Side-chain changes in a minibinder against a Fibrobacter TIGR02147 family protein

The site on this TIGR02147 family protein from Fibrobacter places acidic side chains beside nonpolar ones, across both helices and loops. A binder must cover the nonpolar surface without leaving the neighbouring charges and backbone groups deprived of both water and partners. All structures here are predicted, and every statement about binding is computed from them rather than measured.

Target sequence: MKPITEYQDYRRYMLDYFEWRKRNSAFSWRKFSKQAGFASPSYLKLVCDGKGVLSRVGVPQVARAMDLCEYECEYFKYMVDFTNVTDNGQKKEAFRKMEMLREPFRRGLVLW

Starting binder, 85 residues: MYSEEIEKEWKEFVKKYKKSGGDLYDALEKALPYFRRKIKKLKKKLKKAGGDEDLKEELEKEIRKYQKIMMNLFYRLQKLKEEQQ

The starting binder uses mainly its third helix, with Met71 against target Tyr71 and Phe105, and Lys68 in a salt bridge with target Glu72. All mutations are in the binder. Each mutant is compared with the parent sequence, the best design up to that point, and its mutations carry forward only if it improves on that parent.

Mutant 1 changes glutamine 67 to threonine, lysine 68 to arginine and phenylalanine 74 to tyrosine, all in helix 3. Predicted affinity improves greatly. In a shifted pose, Thr67 retains target Trp112, adds Phe105 and hydrogen bonds to the Leu111 backbone. Threonine's methyl and hydroxyl groups plausibly suit this mixture of rings and exposed backbone. Arg68 keeps the salt bridge and also bonds to the backbone of target Asp67, while Tyr74 stays on target Pro104. The mutations share the credit and carry forward.

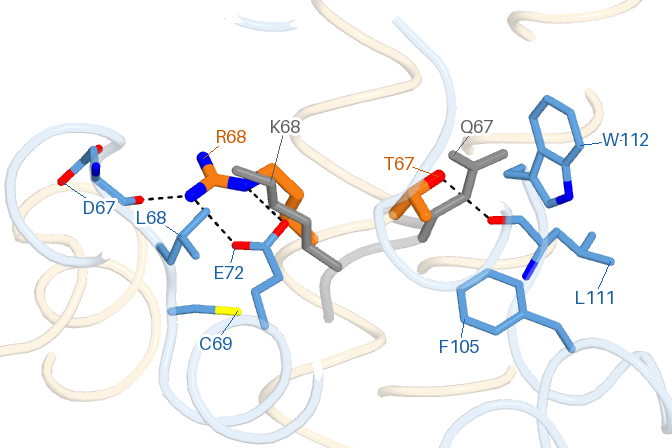
Glutamine 67 to threonine and lysine 68 to arginine, with old side chains gray, new ones orange, and target residues including Asp67, Glu72, Leu111 and Trp112 blue. These views use one predicted model apiece and draw its polar contacts as dashes; only those that persist from model to model count as bonds in the text.

Changing proline 33 to alanine, arginine 36 to glutamine and methionine 70 to phenylalanine is predicted to leave the binder holding more tightly. The pose shifts again. Where methionine met only target Val110, Phe70 also covers Pro104 and Leu109, a nonpolar patch that should suit a broad ring. In helix 2, Gln36 rests on target Leu109, giving up arginine's backbone bond there and its contact with Leu111. Ala33 has no stable target contact but may regularize the helix. All three are retained.

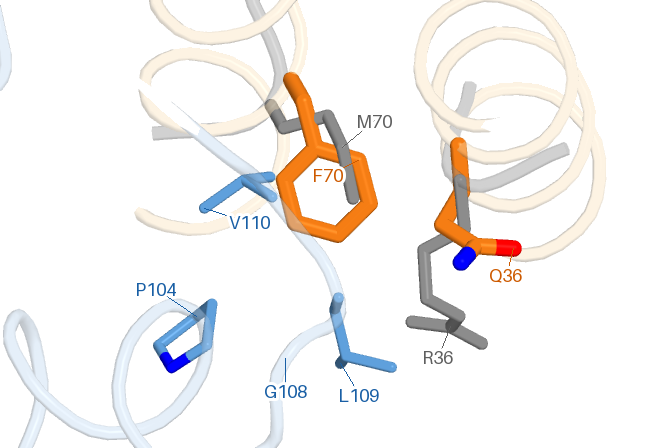
Methionine 70 to phenylalanine and arginine 36 to glutamine near target Pro104, Leu109 and Val110, with the old binder laid onto the new pose.

With isoleucine 63 to glutamate, arginine 68 to methionine, methionine 71 to isoleucine and arginine 76 to lysine, computed affinity decreases sharply. Glu63 largely loses the packing on target Leu111 and Trp112, Met68 cannot form the salt bridge to target Glu72, and Ile71 trades target Leu101 for Val110. Any of these could be costly, whereas Lys76 preserves the salt bridge to target Glu70.

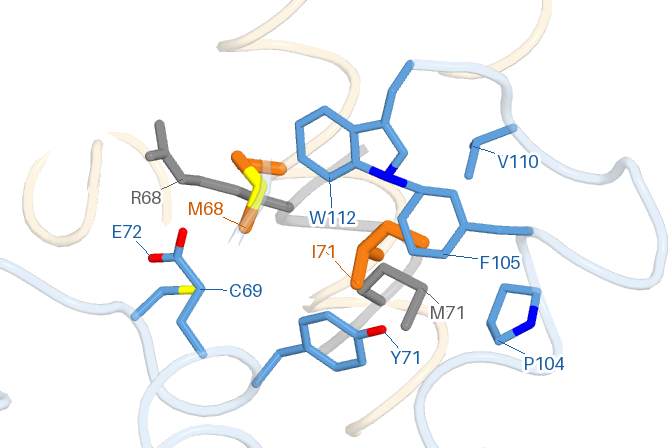
Methionine 71 to isoleucine and arginine 68 to methionine near target Tyr71, Glu72, Phe105 and Trp112.

According to the prediction, the mutant with arginine 64 to asparagine, threonine 67 to proline and arginine 68 to phenylalanine binds far worse than the parent sequence. It cannot be placed reliably, so its contacts are unknown. All three original residues touch target Trp112; proline may also distort helix 3, and phenylalanine offers target Glu72 no countercharge.

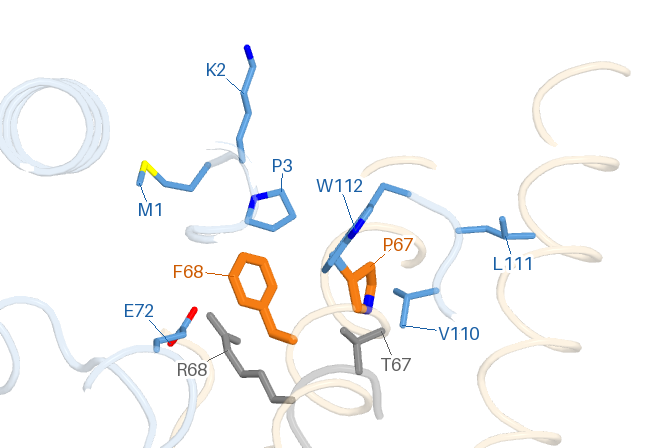
Arginine 68 to phenylalanine and threonine 67 to proline with target Glu72, Val110, Leu111 and Trp112.

Together, methionine 1 to serine, serine 3 to alanine, asparagine 72 to aspartate and tyrosine 75 to leucine are expected to improve binding. Asp72 keeps the backbone hydrogen bond to target Tyr71, adds one to Glu70 and packs against Cys69, perhaps offsetting repulsion from the Glu70 side chain. Leu75 loses tyrosine's hydrogen bond to target Glu74 but adds packing on Tyr71. Ser1 and Ala3 only graze the target. All four join the parent sequence.

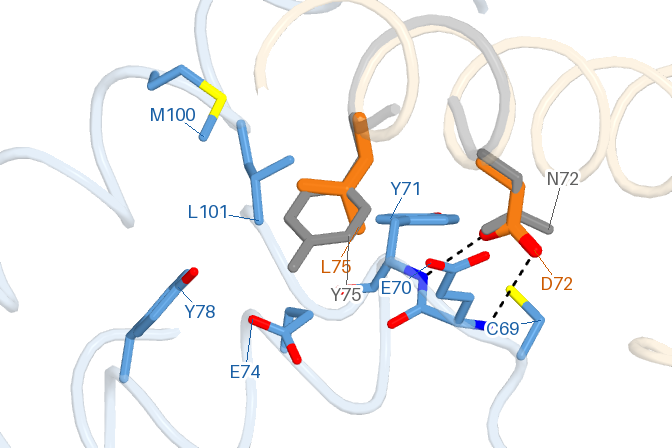
Tyrosine 75 to leucine and asparagine 72 to aspartate near target Cys69, Glu70, Tyr71 and Glu74.

For the binder carrying tryptophan 10 to methionine and threonine 67 to glutamine, modelled association is disfavored relative to the parent sequence. Gln67 still bonds to the target Leu111 backbone but leaves Phe105 and Trp112, suggesting that threonine supplies useful packing as well. Met10, in helix 1, scarcely reaches target Glu70, and its share is unresolved.

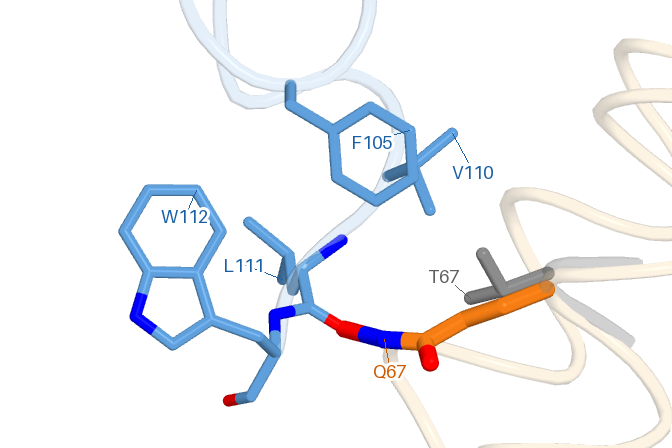
Threonine 67 to glutamine near target Phe105, Val110, Leu111 and Trp112.

Mutant 7 changes arginine 64 to threonine, phenylalanine 70 to valine, tyrosine 74 to phenylalanine and glutamine 78 to glutamate. Predicted affinity worsens. The smaller Val70 loses target Pro104 and Leu109, and Phe74 lacks the hydroxyl that in the parent bonds to the target Met100 backbone. These seem the likelier causes, since Thr64 and Glu78 keep their predecessors' partners.

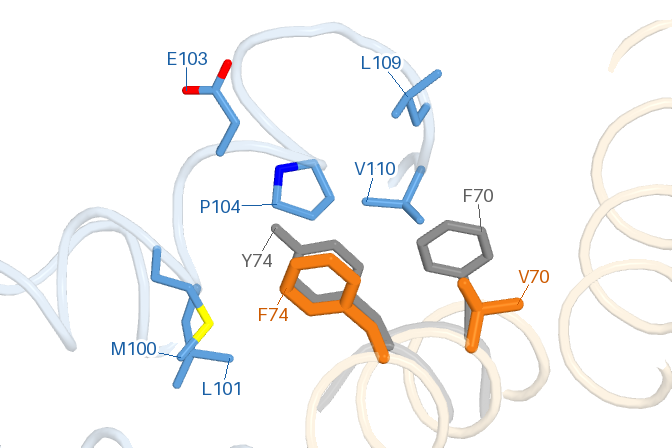
Tyrosine 74 to phenylalanine and phenylalanine 70 to valine near target Met100, Pro104, Leu109 and Val110.

Changing serine 1 to leucine, isoleucine 6 to glutamate and leucine 75 to isoleucine leaves the binder less tightly bound in the model. Ile75 touches the same residues as leucine, and Leu1 makes no lasting contact. Glu6 loses the packing of helix 1 on target Cys69 and may be unwelcome near an acidic surface.

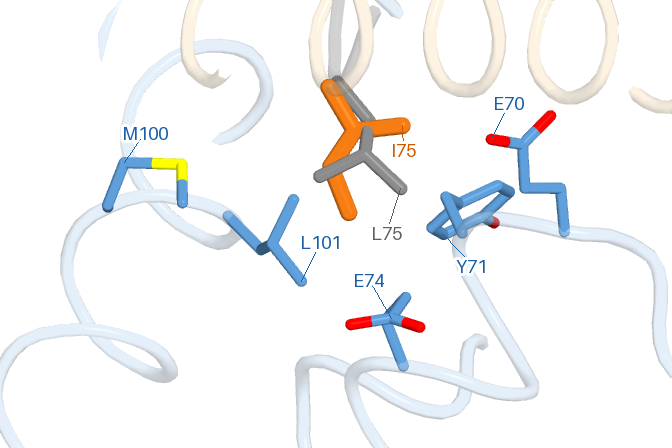
Leucine 75 to isoleucine near target Glu70, Tyr71, Glu74 and Leu101.

With serine 1 to alanine, methionine 71 to isoleucine, aspartate 72 to leucine and leucine 75 to glutamine, predicted affinity falls steeply. No dependable binding geometry emerges. Leucine cannot reproduce aspartate's hydrogen bonds to the target backbone, and branched Ile71 may fit less well than methionine, but neither effect is isolated.

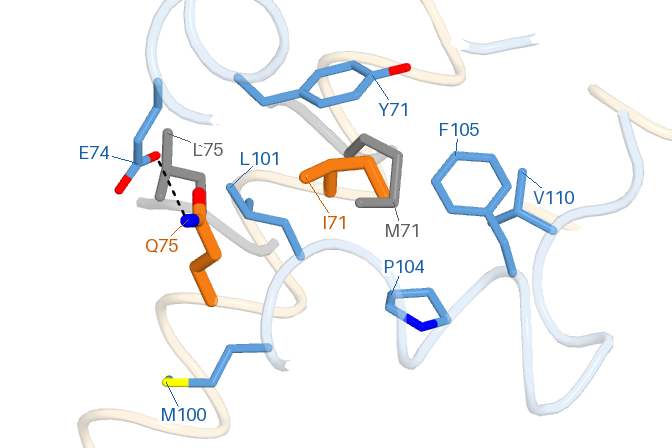
Methionine 71 to isoleucine and leucine 75 to glutamine with target Tyr71, Glu74, Leu101 and Phe105.

The mutant with arginine 68 to phenylalanine, methionine 71 to leucine and tyrosine 74 to histidine is predicted to bind far worse than the parent sequence. Its placement is too uncertain to read contacts from. Removing the charge that pairs with target Glu72 while reshaping both side chains against target Pro104 may undermine the centre of the interface.

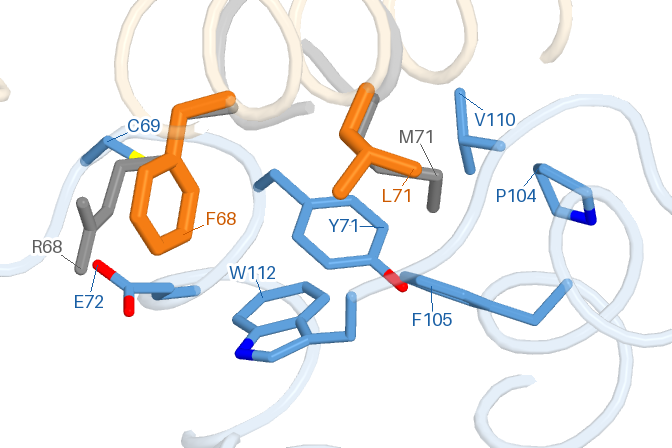
Methionine 71 to leucine and arginine 68 to phenylalanine with target Tyr71, Glu72, Pro104 and Trp112.

Serine 1 to alanine, isoleucine 6 to methionine and isoleucine 63 to leucine are together expected to weaken binding. Ala1 loses a glancing contact with target Asp67, Met6 leaves target Cys69, and Leu63 holds target Leu111 but not Trp112. Positions 6 and 63 remain nonpolar, so side-chain shape may matter.

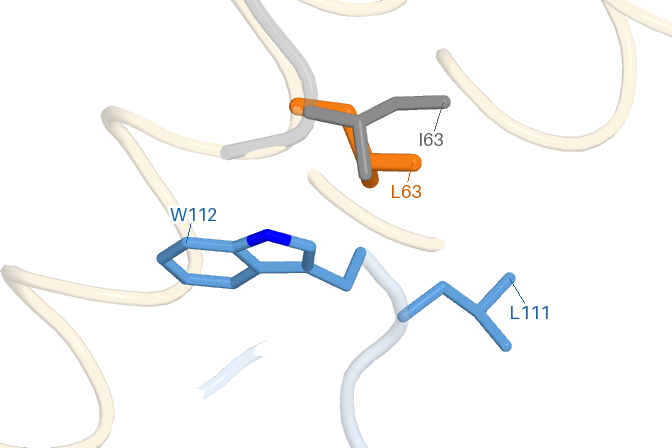
Isoleucine 63 to leucine near target Leu111 and Trp112.

For the binder carrying tyrosine 2 to glutamate and lysine 18 to leucine, both in helix 1, computed association is favored over the parent sequence. Tyrosine's packing on target Asp67 gives way to hydrogen bonds from binder Ser1 and the backbones of Glu2 and Ala3. The free amide groups at the start of a helix suit a carboxylate, which may outweigh the like charge of Glu2. Leu18 has no stable target contact but could act through the fold. Both carry forward.

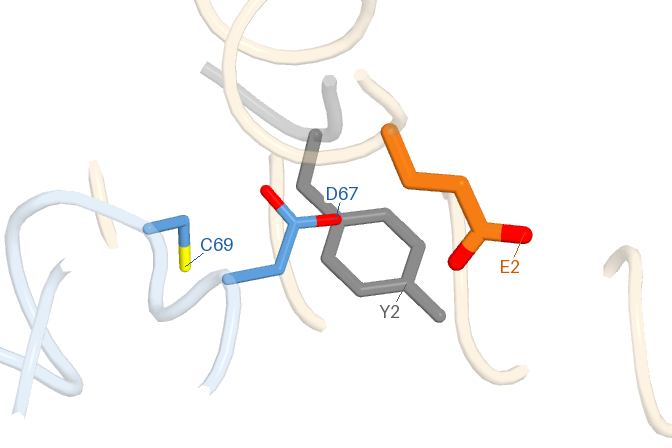
Tyrosine 2 to glutamate near target Asp67 and Cys69.

Mutant 13 changes isoleucine 63 to valine, arginine 64 to methionine and tyrosine 74 to threonine. Predicted affinity worsens greatly. Val63 loses target Leu111, Met64 loses target Trp112, and Thr74 loses target Met100 and Pro104. Binder Thr67 also gives up its backbone hydrogen bond, suggesting that helix 3 loosens along much of its length.

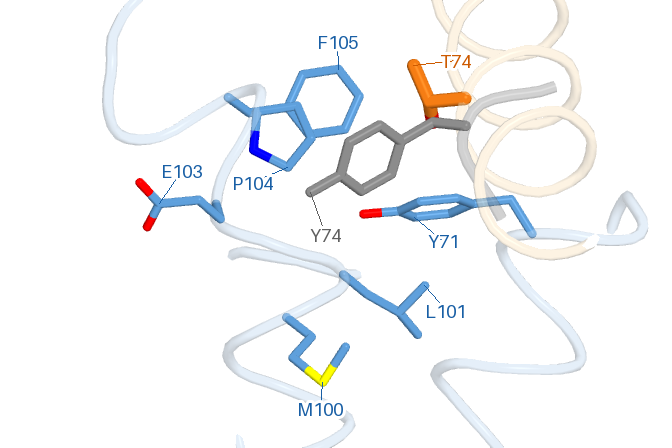
Tyrosine 74 to threonine near target Tyr71, Met100 and Pro104.

Changing glutamate 2 to aspartate, alanine 3 to leucine, lysine 43 to glutamate and lysine 79 to phenylalanine is predicted to loosen binding. Leu3 adds packing on target Leu68 and Glu43 stays on target Leu111. However, Asp2 and Ser1 no longer bond to target Asp67, and Phe79 replaces a salt bridge to target Glu74 with simple packing. The lost polar pairs probably outweigh the added nonpolar contact.

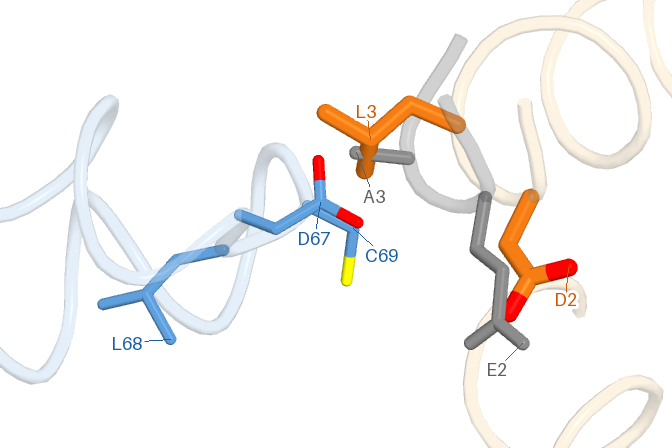
Alanine 3 to leucine and glutamate 2 to aspartate near target Asp67, Leu68 and Cys69.

With glutamate 2 to methionine, isoleucine 6 to leucine, glutamine 36 to lysine and lysine 79 to glutamate, modelled affinity decreases. Glu79 turns a salt bridge into likely repulsion from target Glu70 and Glu74. Met2 keeps its backbone bond to target Asp67, but binder Ser1 and Ala3 lose their bonds to it. Positions 6 and 36 remain marginal.

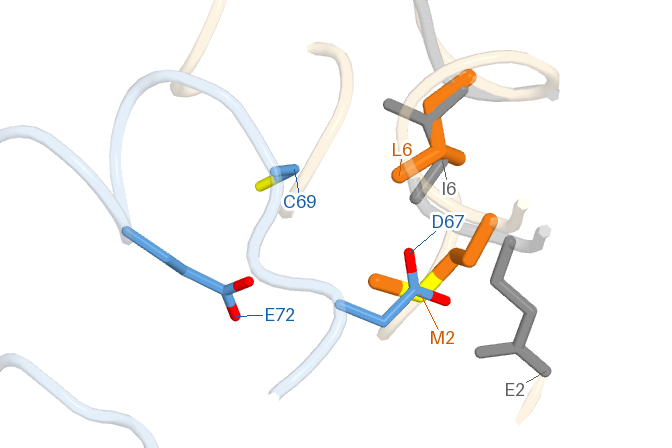
Glutamate 2 to methionine and isoleucine 6 to leucine near target Asp67, Cys69 and Glu72.

Leucine 75 to alanine with glutamine 78 to methionine is expected to leave binding about as it is. Ala75 only brushes target Tyr71, Glu74 and Leu101, while Met78 stays on target Met100. Either bulk at position 75 is dispensable or methionine compensates for it. The parent sequence stands.

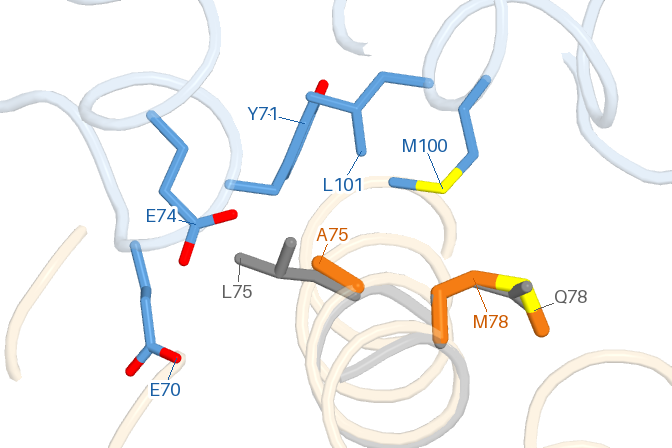
Leucine 75 to alanine and glutamine 78 to methionine near target Tyr71, Glu74, Met100 and Leu101.

For the binder carrying glutamate 2 to arginine, glutamine 36 to serine, methionine 71 to valine and glutamate 82 to tryptophan, predicted association is strongly disfavored. The complex has no trustworthy arrangement. Valine may be too short to span target Tyr71, Leu101, Pro104 and Phe105 as methionine does, and Trp82 cannot keep the salt bridge to target Arg96.

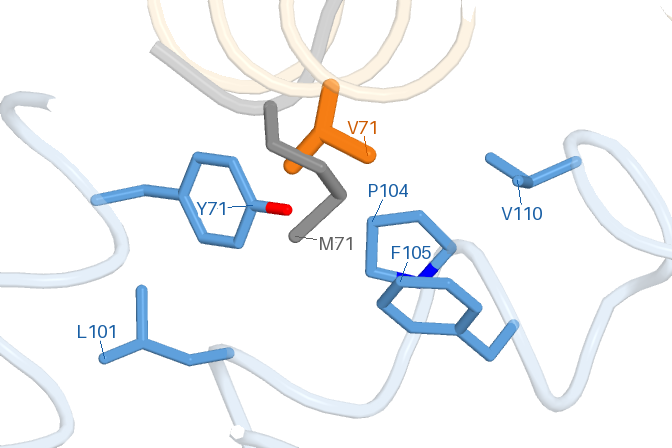
Methionine 71 to valine with target Tyr71, Leu101, Pro104 and Phe105.

Mutant 18 changes tryptophan 10 to leucine and lysine 81 to leucine. Predicted affinity worsens greatly. Direct contacts do not explain this, since Trp10 only skims target Glu70, and neither Lys81 nor the new leucines engage the target. Binder Ser1 and Glu2 lose their bonds to target Asp67, so the tryptophan may help position helix 1.

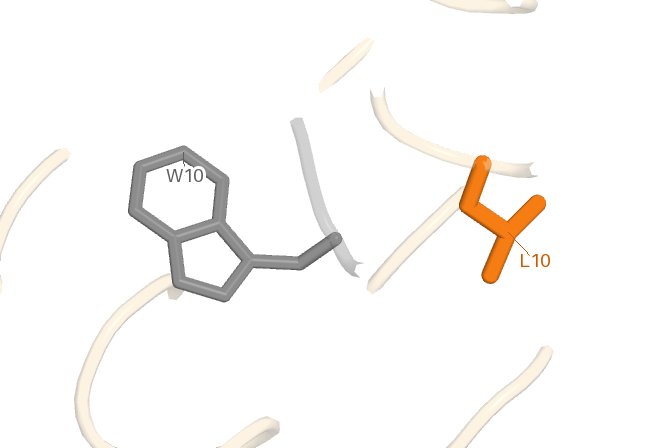
Tryptophan 10 to leucine, with the old binder laid onto the new pose and no target residue close enough to draw.

The best design overall is mutant 12, which adds tyrosine 2 to glutamate and lysine 18 to leucine to the mutations of the first, second and fifth mutants. Its interface is modelled with confidence, and it is predicted to bind far better than the starting binder.

Final sequence: SEAEEIEKEWKEFVKKYLKSGGDLYDALEKALAYFQRKIKKLKKKLKKAGGDEDLKEELEKEIRKYTRIFMDLYLRLQKLKEEQQ

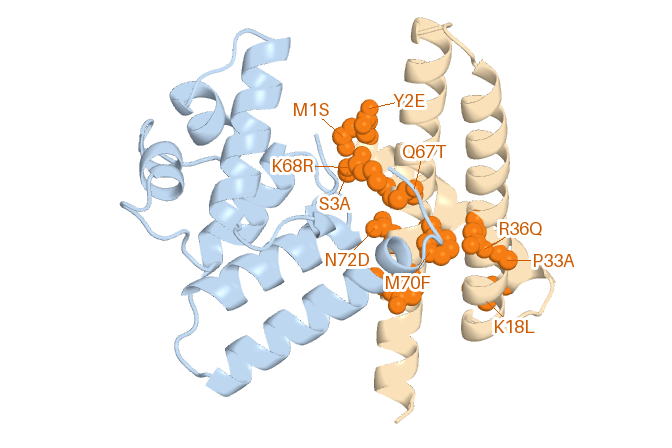
The whole final complex, with the target pale blue, the binder pale orange and side chains that differ from the start as orange spheres.

The predictions favor an interface carried by helix 3, although every mutation is assessed in combination with others. On the nonpolar side, they favor an unbranched methionine at 71 against target Tyr71 and Phe105, an aromatic ring at 70 over target Pro104, Leu109 and Val110, and isoleucine at 63 on target Leu111. Exposed target backbone is best met by side chains that both pack and hydrogen bond: threonine at 67, arginine at 68, aspartate at 72 and tyrosine at 74. Positive residues at 68, 76 and 79 pair with target Glu72, Glu70 and Glu74, respectively, while the binder's Ser1, Glu2 and Ala3 hold target Asp67. Positions 75 and 78 allow some latitude. The predictions disfavor mutants that branch position 71, shrink 70 or 74, put proline at 67, remove the positive charge at 68 or 79, or replace binder Trp10, despite its slight contact with the target.